The target is an IPExxxVDY family protein from bacteria.

Target sequence: MELDYIANINGHDENLVRLYNFNKAEAIKFRNLLKETIIEKRQKLDLSEVDFIEPRNCNLIFGLFKSDEGILTKDNETFFCILTLSGFETMLKLIAPFCEKETRSYQYLYDIDNPTDLLFCPSATSYEE

Starting minibinder sequence: GLSVRELLEKLVKELSGAKTEKEAYRIMKRYLMAIFRAFNRENGKTDGLISEEDEKKVVAIVKKFLKENKGVFKGVSLETAMDAAEAVFPL

Every structure and binding effect described here is computed rather than measured.

Q: Does D47→T + G48→D + L49→E + I50→Y reduce the binder's hold on the target?

A: Yes, the predicted hold is reduced. In the starting binder, D47 forms a salt bridge with target K101, L49 rests against target P97, F98, T103 and S105, and G48 and I50 make backbone hydrogen bonds to target Q107 and Y106. With this loop rewritten, the candidate cannot be placed reliably, and no single change can be blamed. The starting design remains the parent sequence, the best so far and the base for further changes.

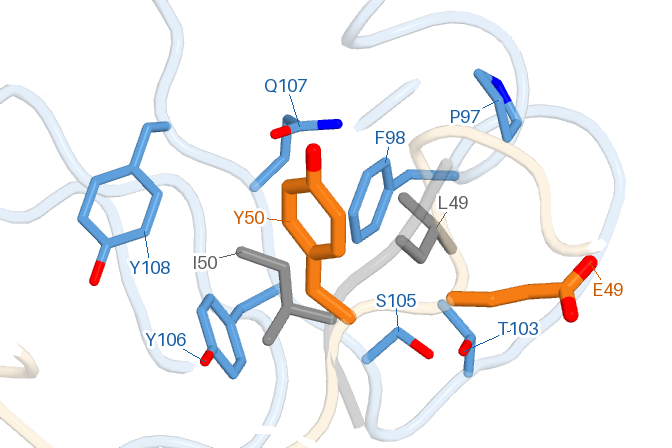
L49→E + I50→Y near target P97, F98, Y106 and Y108, with old side chains gray, new ones orange and target residues blue. Only one of the repeated predictions is pictured each time, with dashes for its possible hydrogen bonds; a bond that most other predictions lack is treated as absent in the text.

Q: Does binding survive Y25→V + K29→E + I50→R + A87→N intact?

A: No, predicted binding weakens greatly. In the parent sequence, Y25 lies against target H12 and E14, K29 pairs with target E14 and D117, I50 meets target Y106 and Y108, and A87 hydrogen-bonds to target N10. No dependable bound structure emerges for the candidate. Placing a glutamate beside acidic residues and a charge in a hydrophobic contact could both contribute.

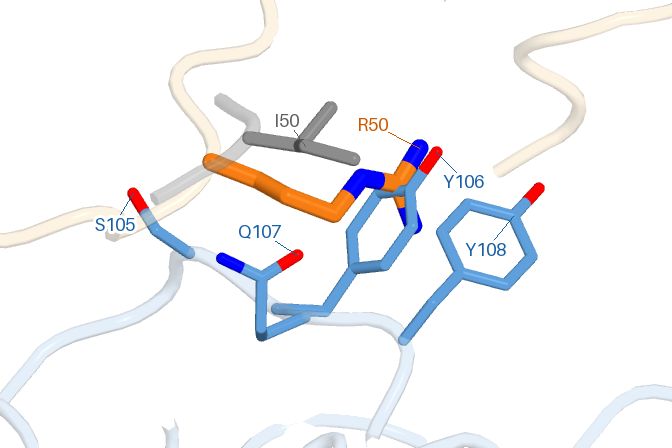
I50→R, overlaid on the parent sequence's pose, beside target S105, Y106, Q107 and Y108.

Q: Would K29→Y be a step backward for this binder?

A: Yes, modelled binding worsens sharply. The binder's lysine offers a positive charge to target E14 and D117, and with tyrosine there the binder finds no convincing position. A neutral, bulky ring cannot replace those salt bridges, which probably explains the loss.

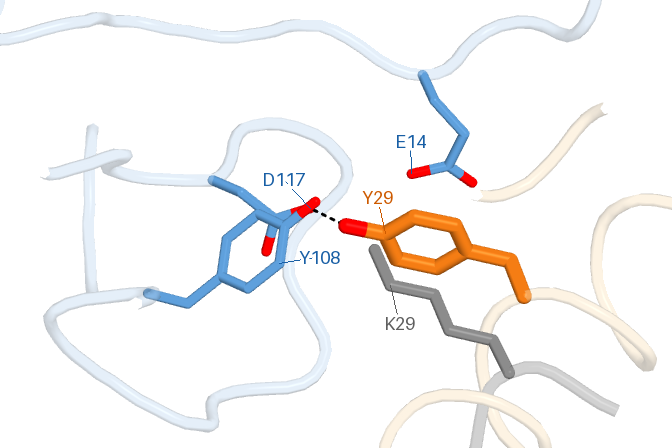
K29→Y with target E14, Y108 and D117.

Q: Is the E55→S candidate worse at binding than the parent sequence?

A: No, it is predicted to be far better. E55, in the binder's third helix, leans on target Y106 and hydrogen-bonds to it, whereas the serine makes no lasting target contact in this candidate. The contacts do not explain the gain, although shedding a negative charge might help against a target rich in acidic residues. E55→S joins the parent sequence.

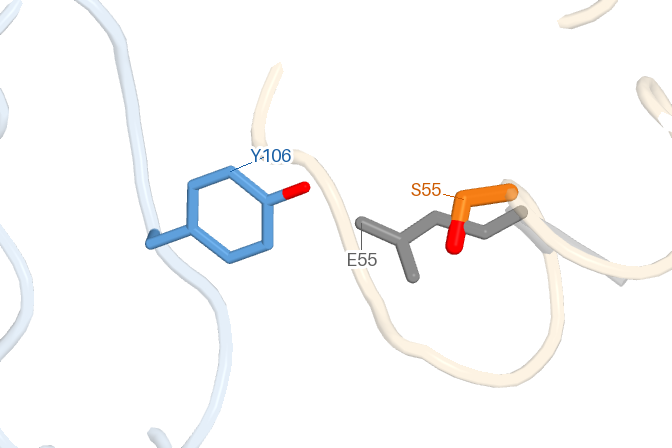
E55→S beside target Y106.

Q: Hypothetically, would M33→W make this binder worse at binding the target or better?

A: Worse, by prediction. M33, in the binder's second helix, sits against target Y108. Tryptophan keeps that contact and also reaches target D111, so touching more of the target is no guarantee of improvement. The rigid ring may fit less comfortably than flexible methionine, which stays.

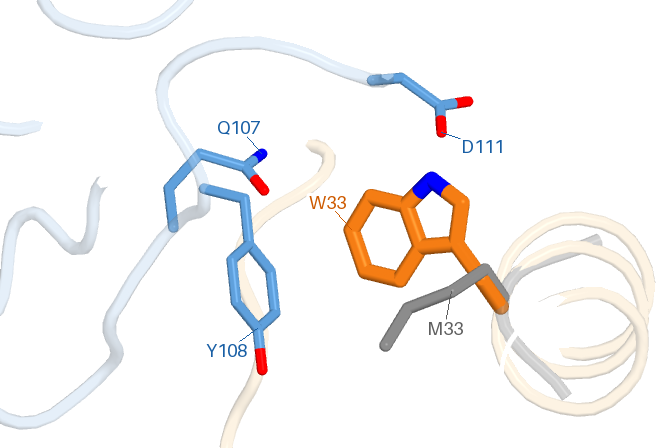
M33→W among target Q107, Y108 and D111.

Q: Would I50→T tighten or loosen the grip on the target?

A: It is expected to loosen it a great deal. Binder I50 pairs its backbone with that of target Y106 while its side chain nestles against Y106 and Y108. With threonine, the binding arrangement becomes uncertain. Both side chains branch close to the backbone, but threonine is smaller and polar, suggesting that the tyrosines need a hydrophobic partner.

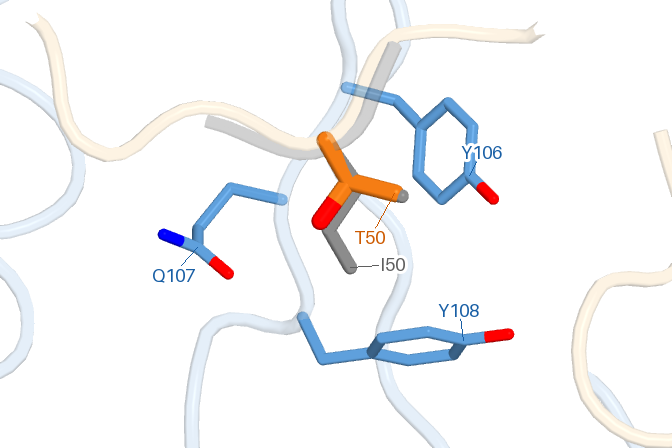
I50→T next to target Y106, Q107 and Y108.

Q: Does R26→Q + L49→V + I50→H + V88→L reduce how well the binder holds on?

A: Yes, the computed hold is much reduced. Beforehand, binder R26 forms a salt bridge with target D113, L49 and I50 supply the loop's hydrophobic contacts, and V88 grazes target Y108. The candidate has no trustworthy placement. A polar residue at position 50 is again a suspect, though the lost charge and the other changes may matter too.

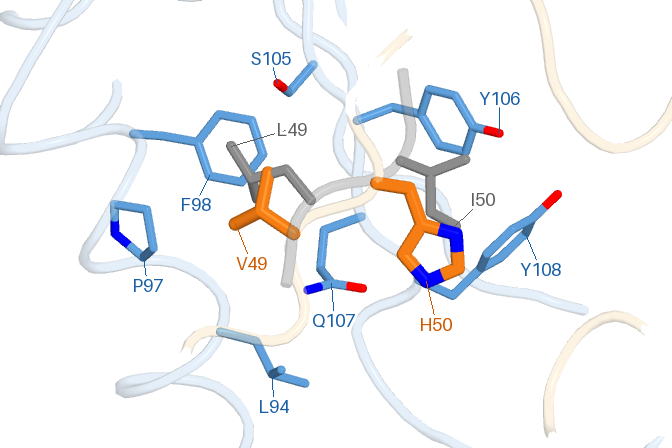
L49→V + I50→H near target P97, F98, Y106 and Y108.

Q: Does binding come through M82→F + E86→I + P90→I + L91→I intact?

A: No, it is predicted to weaken severely. Binder P90 lies against target Y106, Y108 and L119, and its replacement loses those contacts. I91 touches target Y106 and L119, while binder positions 82 and 86 stay out of contact. New backbone hydrogen bonds reach target N10, Y106 and Y108, but binder K22 loses its salt bridge to target D13, and A87 its bond to target N10. The binder's tail seems to settle differently, at a net cost.

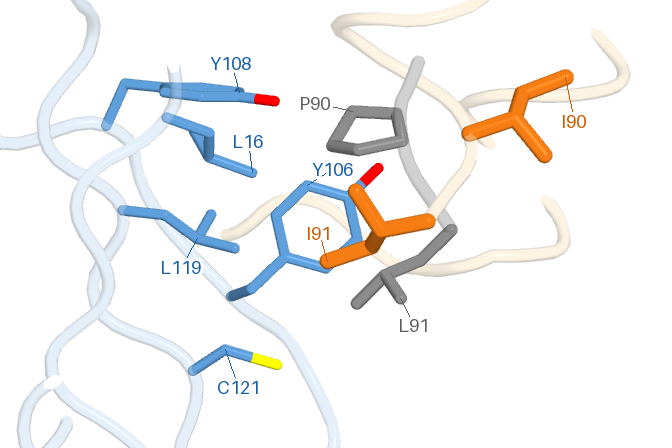
P90→I + L91→I with target L16, Y106, Y108, L119 and C121.

Q: Would K22→R + K29→H + A87→V + L91→F be a step backward?

A: Yes, a large one in predicted binding. Binder R22 only brushes target D13, where lysine forms a salt bridge. H29 hydrogen-bonds to target D117 but lacks the salt bridges to E14 and D117. V87 trades a backbone bond to target N10 for packing, F91 still meets target Y106, and binder Y25 loses contacts with target N10 and E14. Weaker charge pairing is a plausible cause, since histidine is mostly neutral.

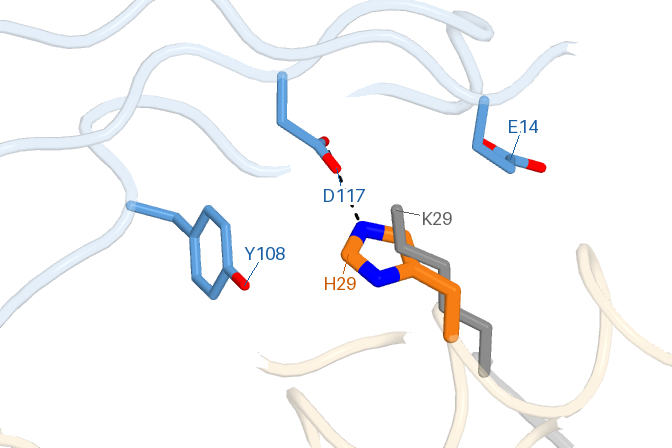
K29→H facing target E14, Y108 and D117.

Q: Is the S51→Q candidate worse at binding than the parent sequence?

A: Yes, far worse as modelled. Either side chain at this binder loop position only skims target S105, and nearby binder L49 loses its contact with target T103. So small a difference does not account for so large a drop. Serine may help the loop keep its shape, and it stays.

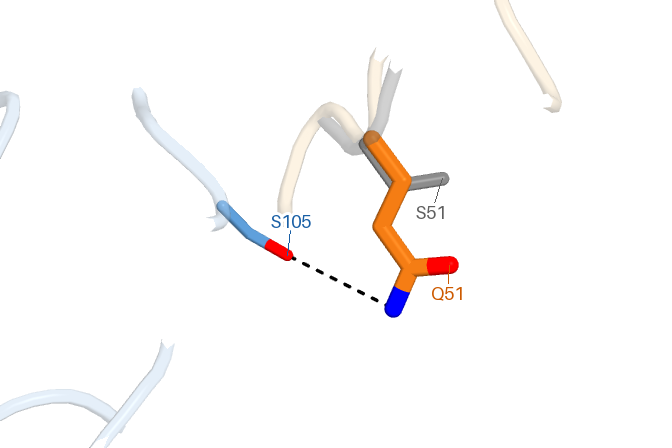
S51→Q beside target S105.

Q: Would G48→Q + I50→V make this binder worse at binding or better?

A: Neither, with predicted binding about the same. The backbone hydrogen bonds to target Q107 and Y106 persist, and valine meets target Y106 and Y108 as isoleucine does. Binder L49 exchanges a contact with target T103 for one with Q107. Valine is shaped much like threonine, so its acceptance here suggests that polarity is the trouble with I50→T. The parent sequence is unchanged.

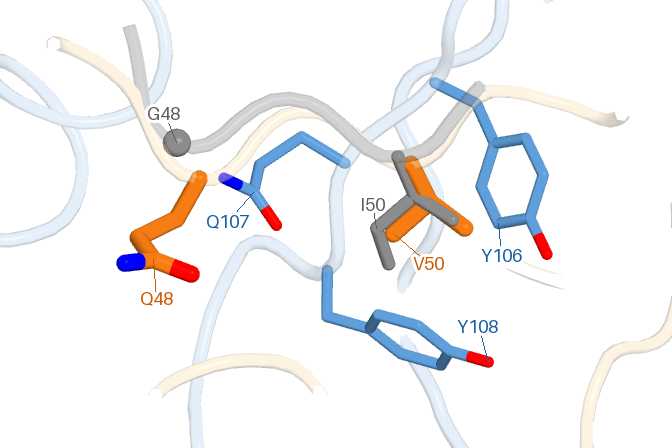
G48→Q + I50→V along target Y106, Q107 and Y108.

Q: Would L32→R + N40→F tighten or loosen the grip?

A: Tighten it, according to the prediction. L32, in the binder's second helix, has no stable target contact, but arginine reaches target Y108 and forms a salt bridge with D117. Position 40 stays off the interface. Binder K29, R30 and M33 gain contacts with target N114, D113 and D111, respectively, while Y25 and A87 lose their hydrogen bonds to target N10. Extra positive charge at this acidic patch is the likeliest benefit, though the changes are not separated. Both enter the parent sequence.

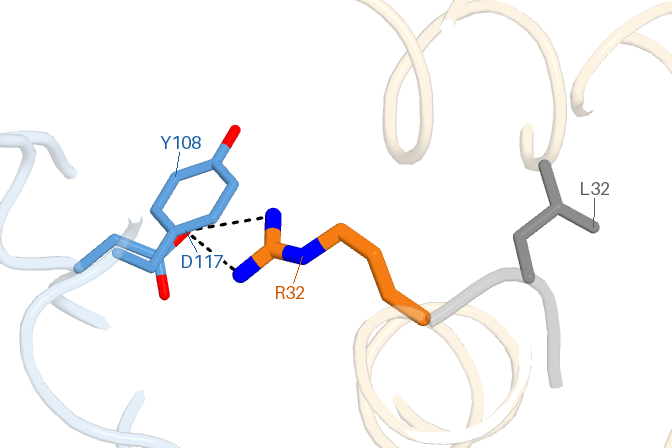
L32→R with target Y108 and D117.

Q: Does V72→A + D83→S + A87→L + P90→S reduce the binder's hold?

A: No, the modelled hold becomes firmer. In the binder's fourth helix, L87 presses on target N10, which alanine hardly reaches. Position 90 still only grazes target Y106, and positions 72 and 83 make no regular contact. Binder Y25 regains its contacts with target N10 and E14, and M33 meets target Q107, although R37 loses its salt bridge to target D111. A snugger fit around N10 may contribute. All four changes are carried forward.

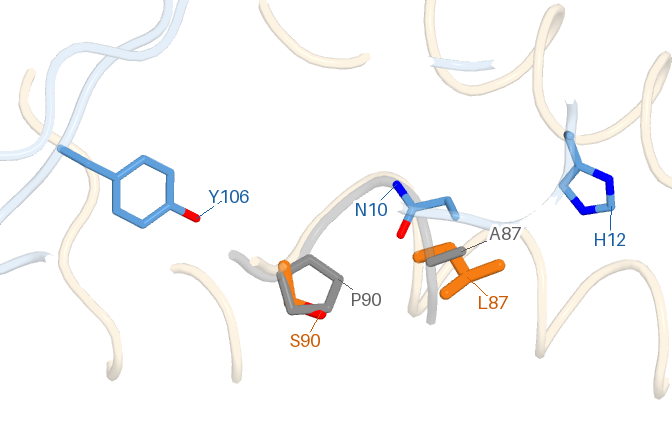
A87→L + P90→S near target N10, H12 and Y106.

Q: Does binding survive R32→M + L87→A intact?

A: No, computed binding falls steeply. Methionine gives up the arginine's contacts with target Y108 and D117, and alanine swaps packing on target N10 for a backbone hydrogen bond. Binder Y25, K29 and R30 also lose contacts, although R37 pairs with target D111 again. The result fits an important role for the charge of R32, without isolating it.

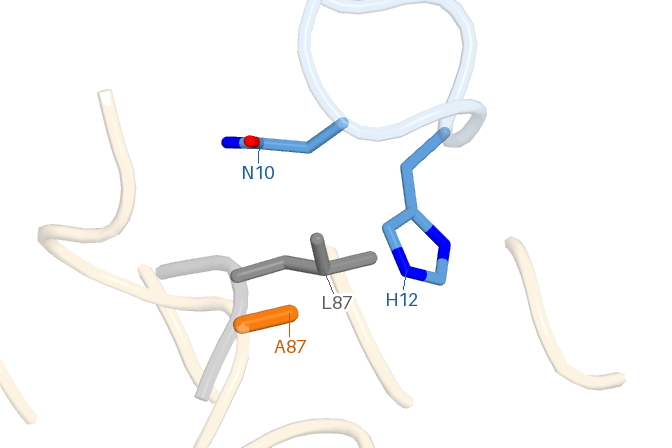
L87→A beside target N10 and H12.

Q: Would S90→W set this binder back?

A: Yes, binding is expected to worsen. Serine in the binder's tail makes only glancing contact with target Y106, and the much larger tryptophan finds no steady partner. The contacts say little about why, though the added bulk may disturb the tail.

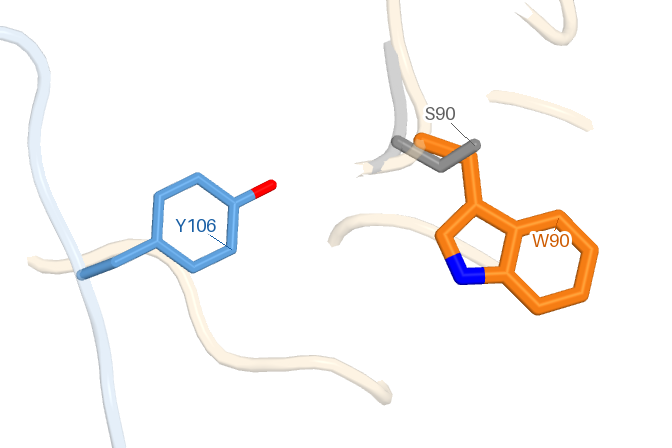
S90→W near target Y106.

Q: Is the L49→T candidate worse at binding than the parent sequence?

A: No, they are predicted to be comparable. Threonine still rests on target P97 and F98, and a hydrogen bond to target S105 replaces leucine's packing against T103 and S105. Binder M33 and D47 lose packing on target Q107 and K101. This partly polar site may let the new bond offset the losses. The parent sequence keeps L49.

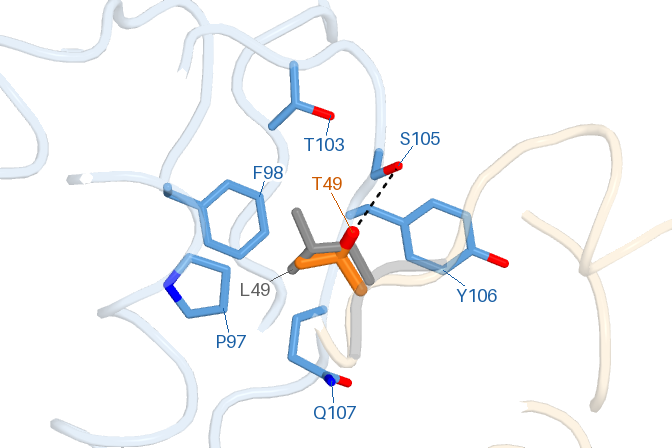
L49→T among target P97, F98, T103 and S105.

Q: Hypothetically, would L91→I make binding worse or better?

A: Neither, as computed. The binder's terminal leucine touches target Y106 and L119, while isoleucine keeps only Y106. The L119 contact therefore seems dispensable when a similar hydrophobic side chain remains. The change is not adopted.

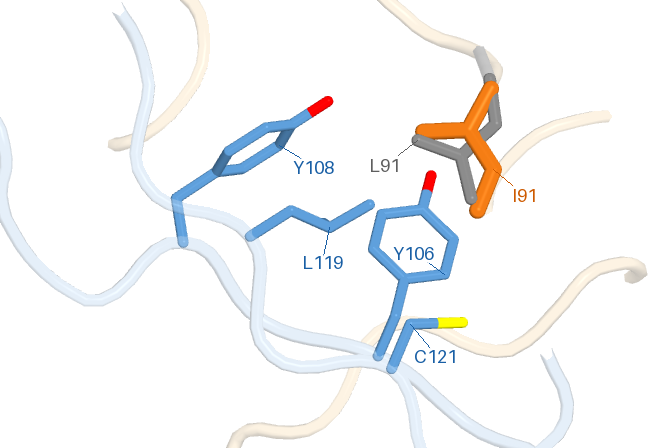
L91→I with target Y106, Y108, L119 and C121.

Q: Would Y25→N + L91→G tighten or loosen the grip?

A: Loosen it, by prediction. Binder Y25 spreads across target N10, H12 and E14 and hydrogen-bonds to N10, whereas asparagine reaches only E14. G91 makes a backbone hydrogen bond to target Y106 but has no side chain to pack there. Binder L87 shifts from target N10 to E14, and R30 gains a salt bridge with target D113. Lost packing at either changed position could explain the decline.

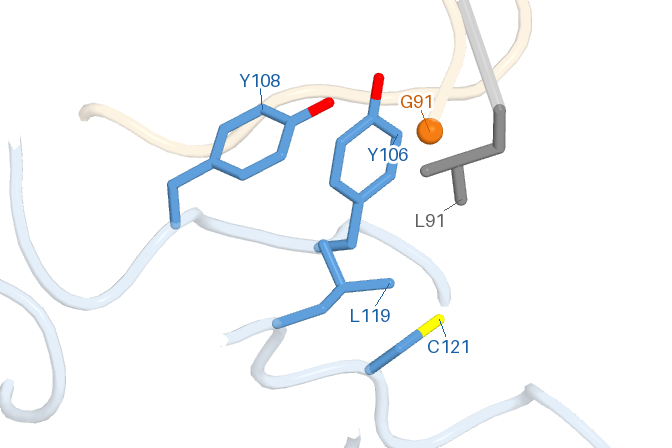
L91→G near target Y106, Y108, L119 and C121.

Q: Does S55→E + L87→A reduce how well the binder holds onto the target?

A: No, the predicted hold is essentially unaffected. In the current parent sequence S55 hydrogen-bonds to target Y106, and glutamate does so too while adding packing. A87 still touches target N10. Binder Y25 loses its contacts with N10, while K22 gains packing on target D13. Unless the changes offset each other, this suggests that serine's earlier advantage depends on its surroundings, and that losing R32 is the main cost of R32→M + L87→A. The parent sequence stands.

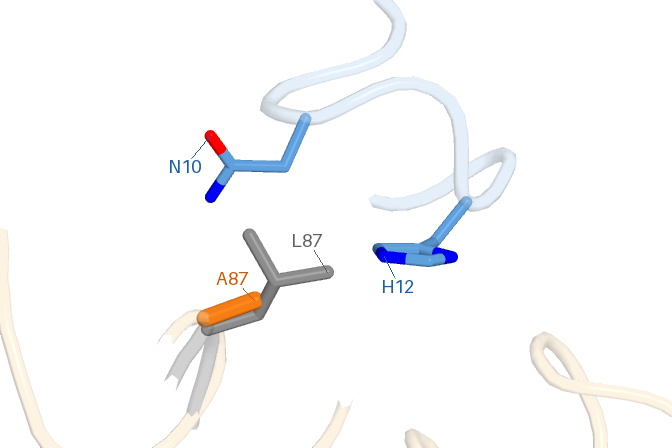
L87→A next to target N10 and H12.

The best design overall carries L32→R + N40→F + E55→S + V72→A + D83→S + A87→L + P90→S. It is predicted to bind far better than the starting design, and its interface is modelled with confidence.

Its sequence is: GLSVRELLEKLVKELSGAKTEKEAYRIMKRYRMAIFRAFFRENGKTDGLISEEDSKKVVAIVKKFLKENKGAFKGVSLETAMSAAELVFSL

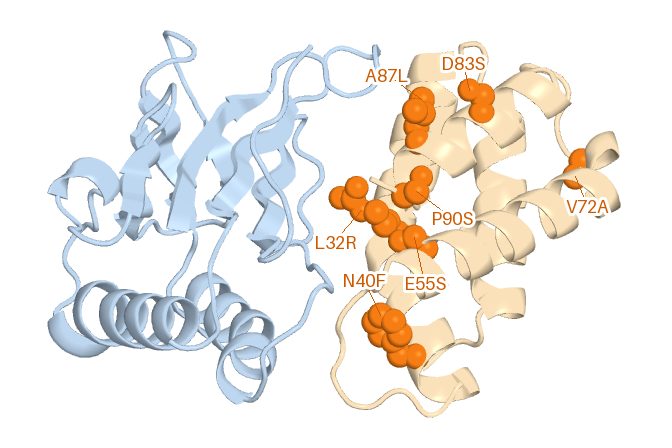
The whole final complex, with the target pale blue, the binder pale orange and side chains that differ from the start as orange spheres.

For this target, the predictions favor long, positively charged side chains along the binder's second helix. K22 pairs with target D13, R26 with D113, K29 with E14 and D117, and R32 with D117, with the most direct evidence for K29. On the same helix, they favor aromatic Y25 over target N10, H12 and E14, and methionine rather than tryptophan at position 33, against target Y108.

In the binder's loop, they favor backbone hydrogen bonds to target Y106 and Q107, a nonpolar branched residue such as isoleucine or valine at position 50, and serine over glutamine at 51. Position 49 accepts leucine or threonine, and terminal position 91 accepts leucine or isoleucine. Serine at 55 and leucine at 87 belong to the best design, but reverting them together makes little predicted difference.

The predictions argue against removing positive charge opposite target E14 and D117, putting a polar side chain at binder position 50, or adding bulk at binder positions 33, 51 and 90.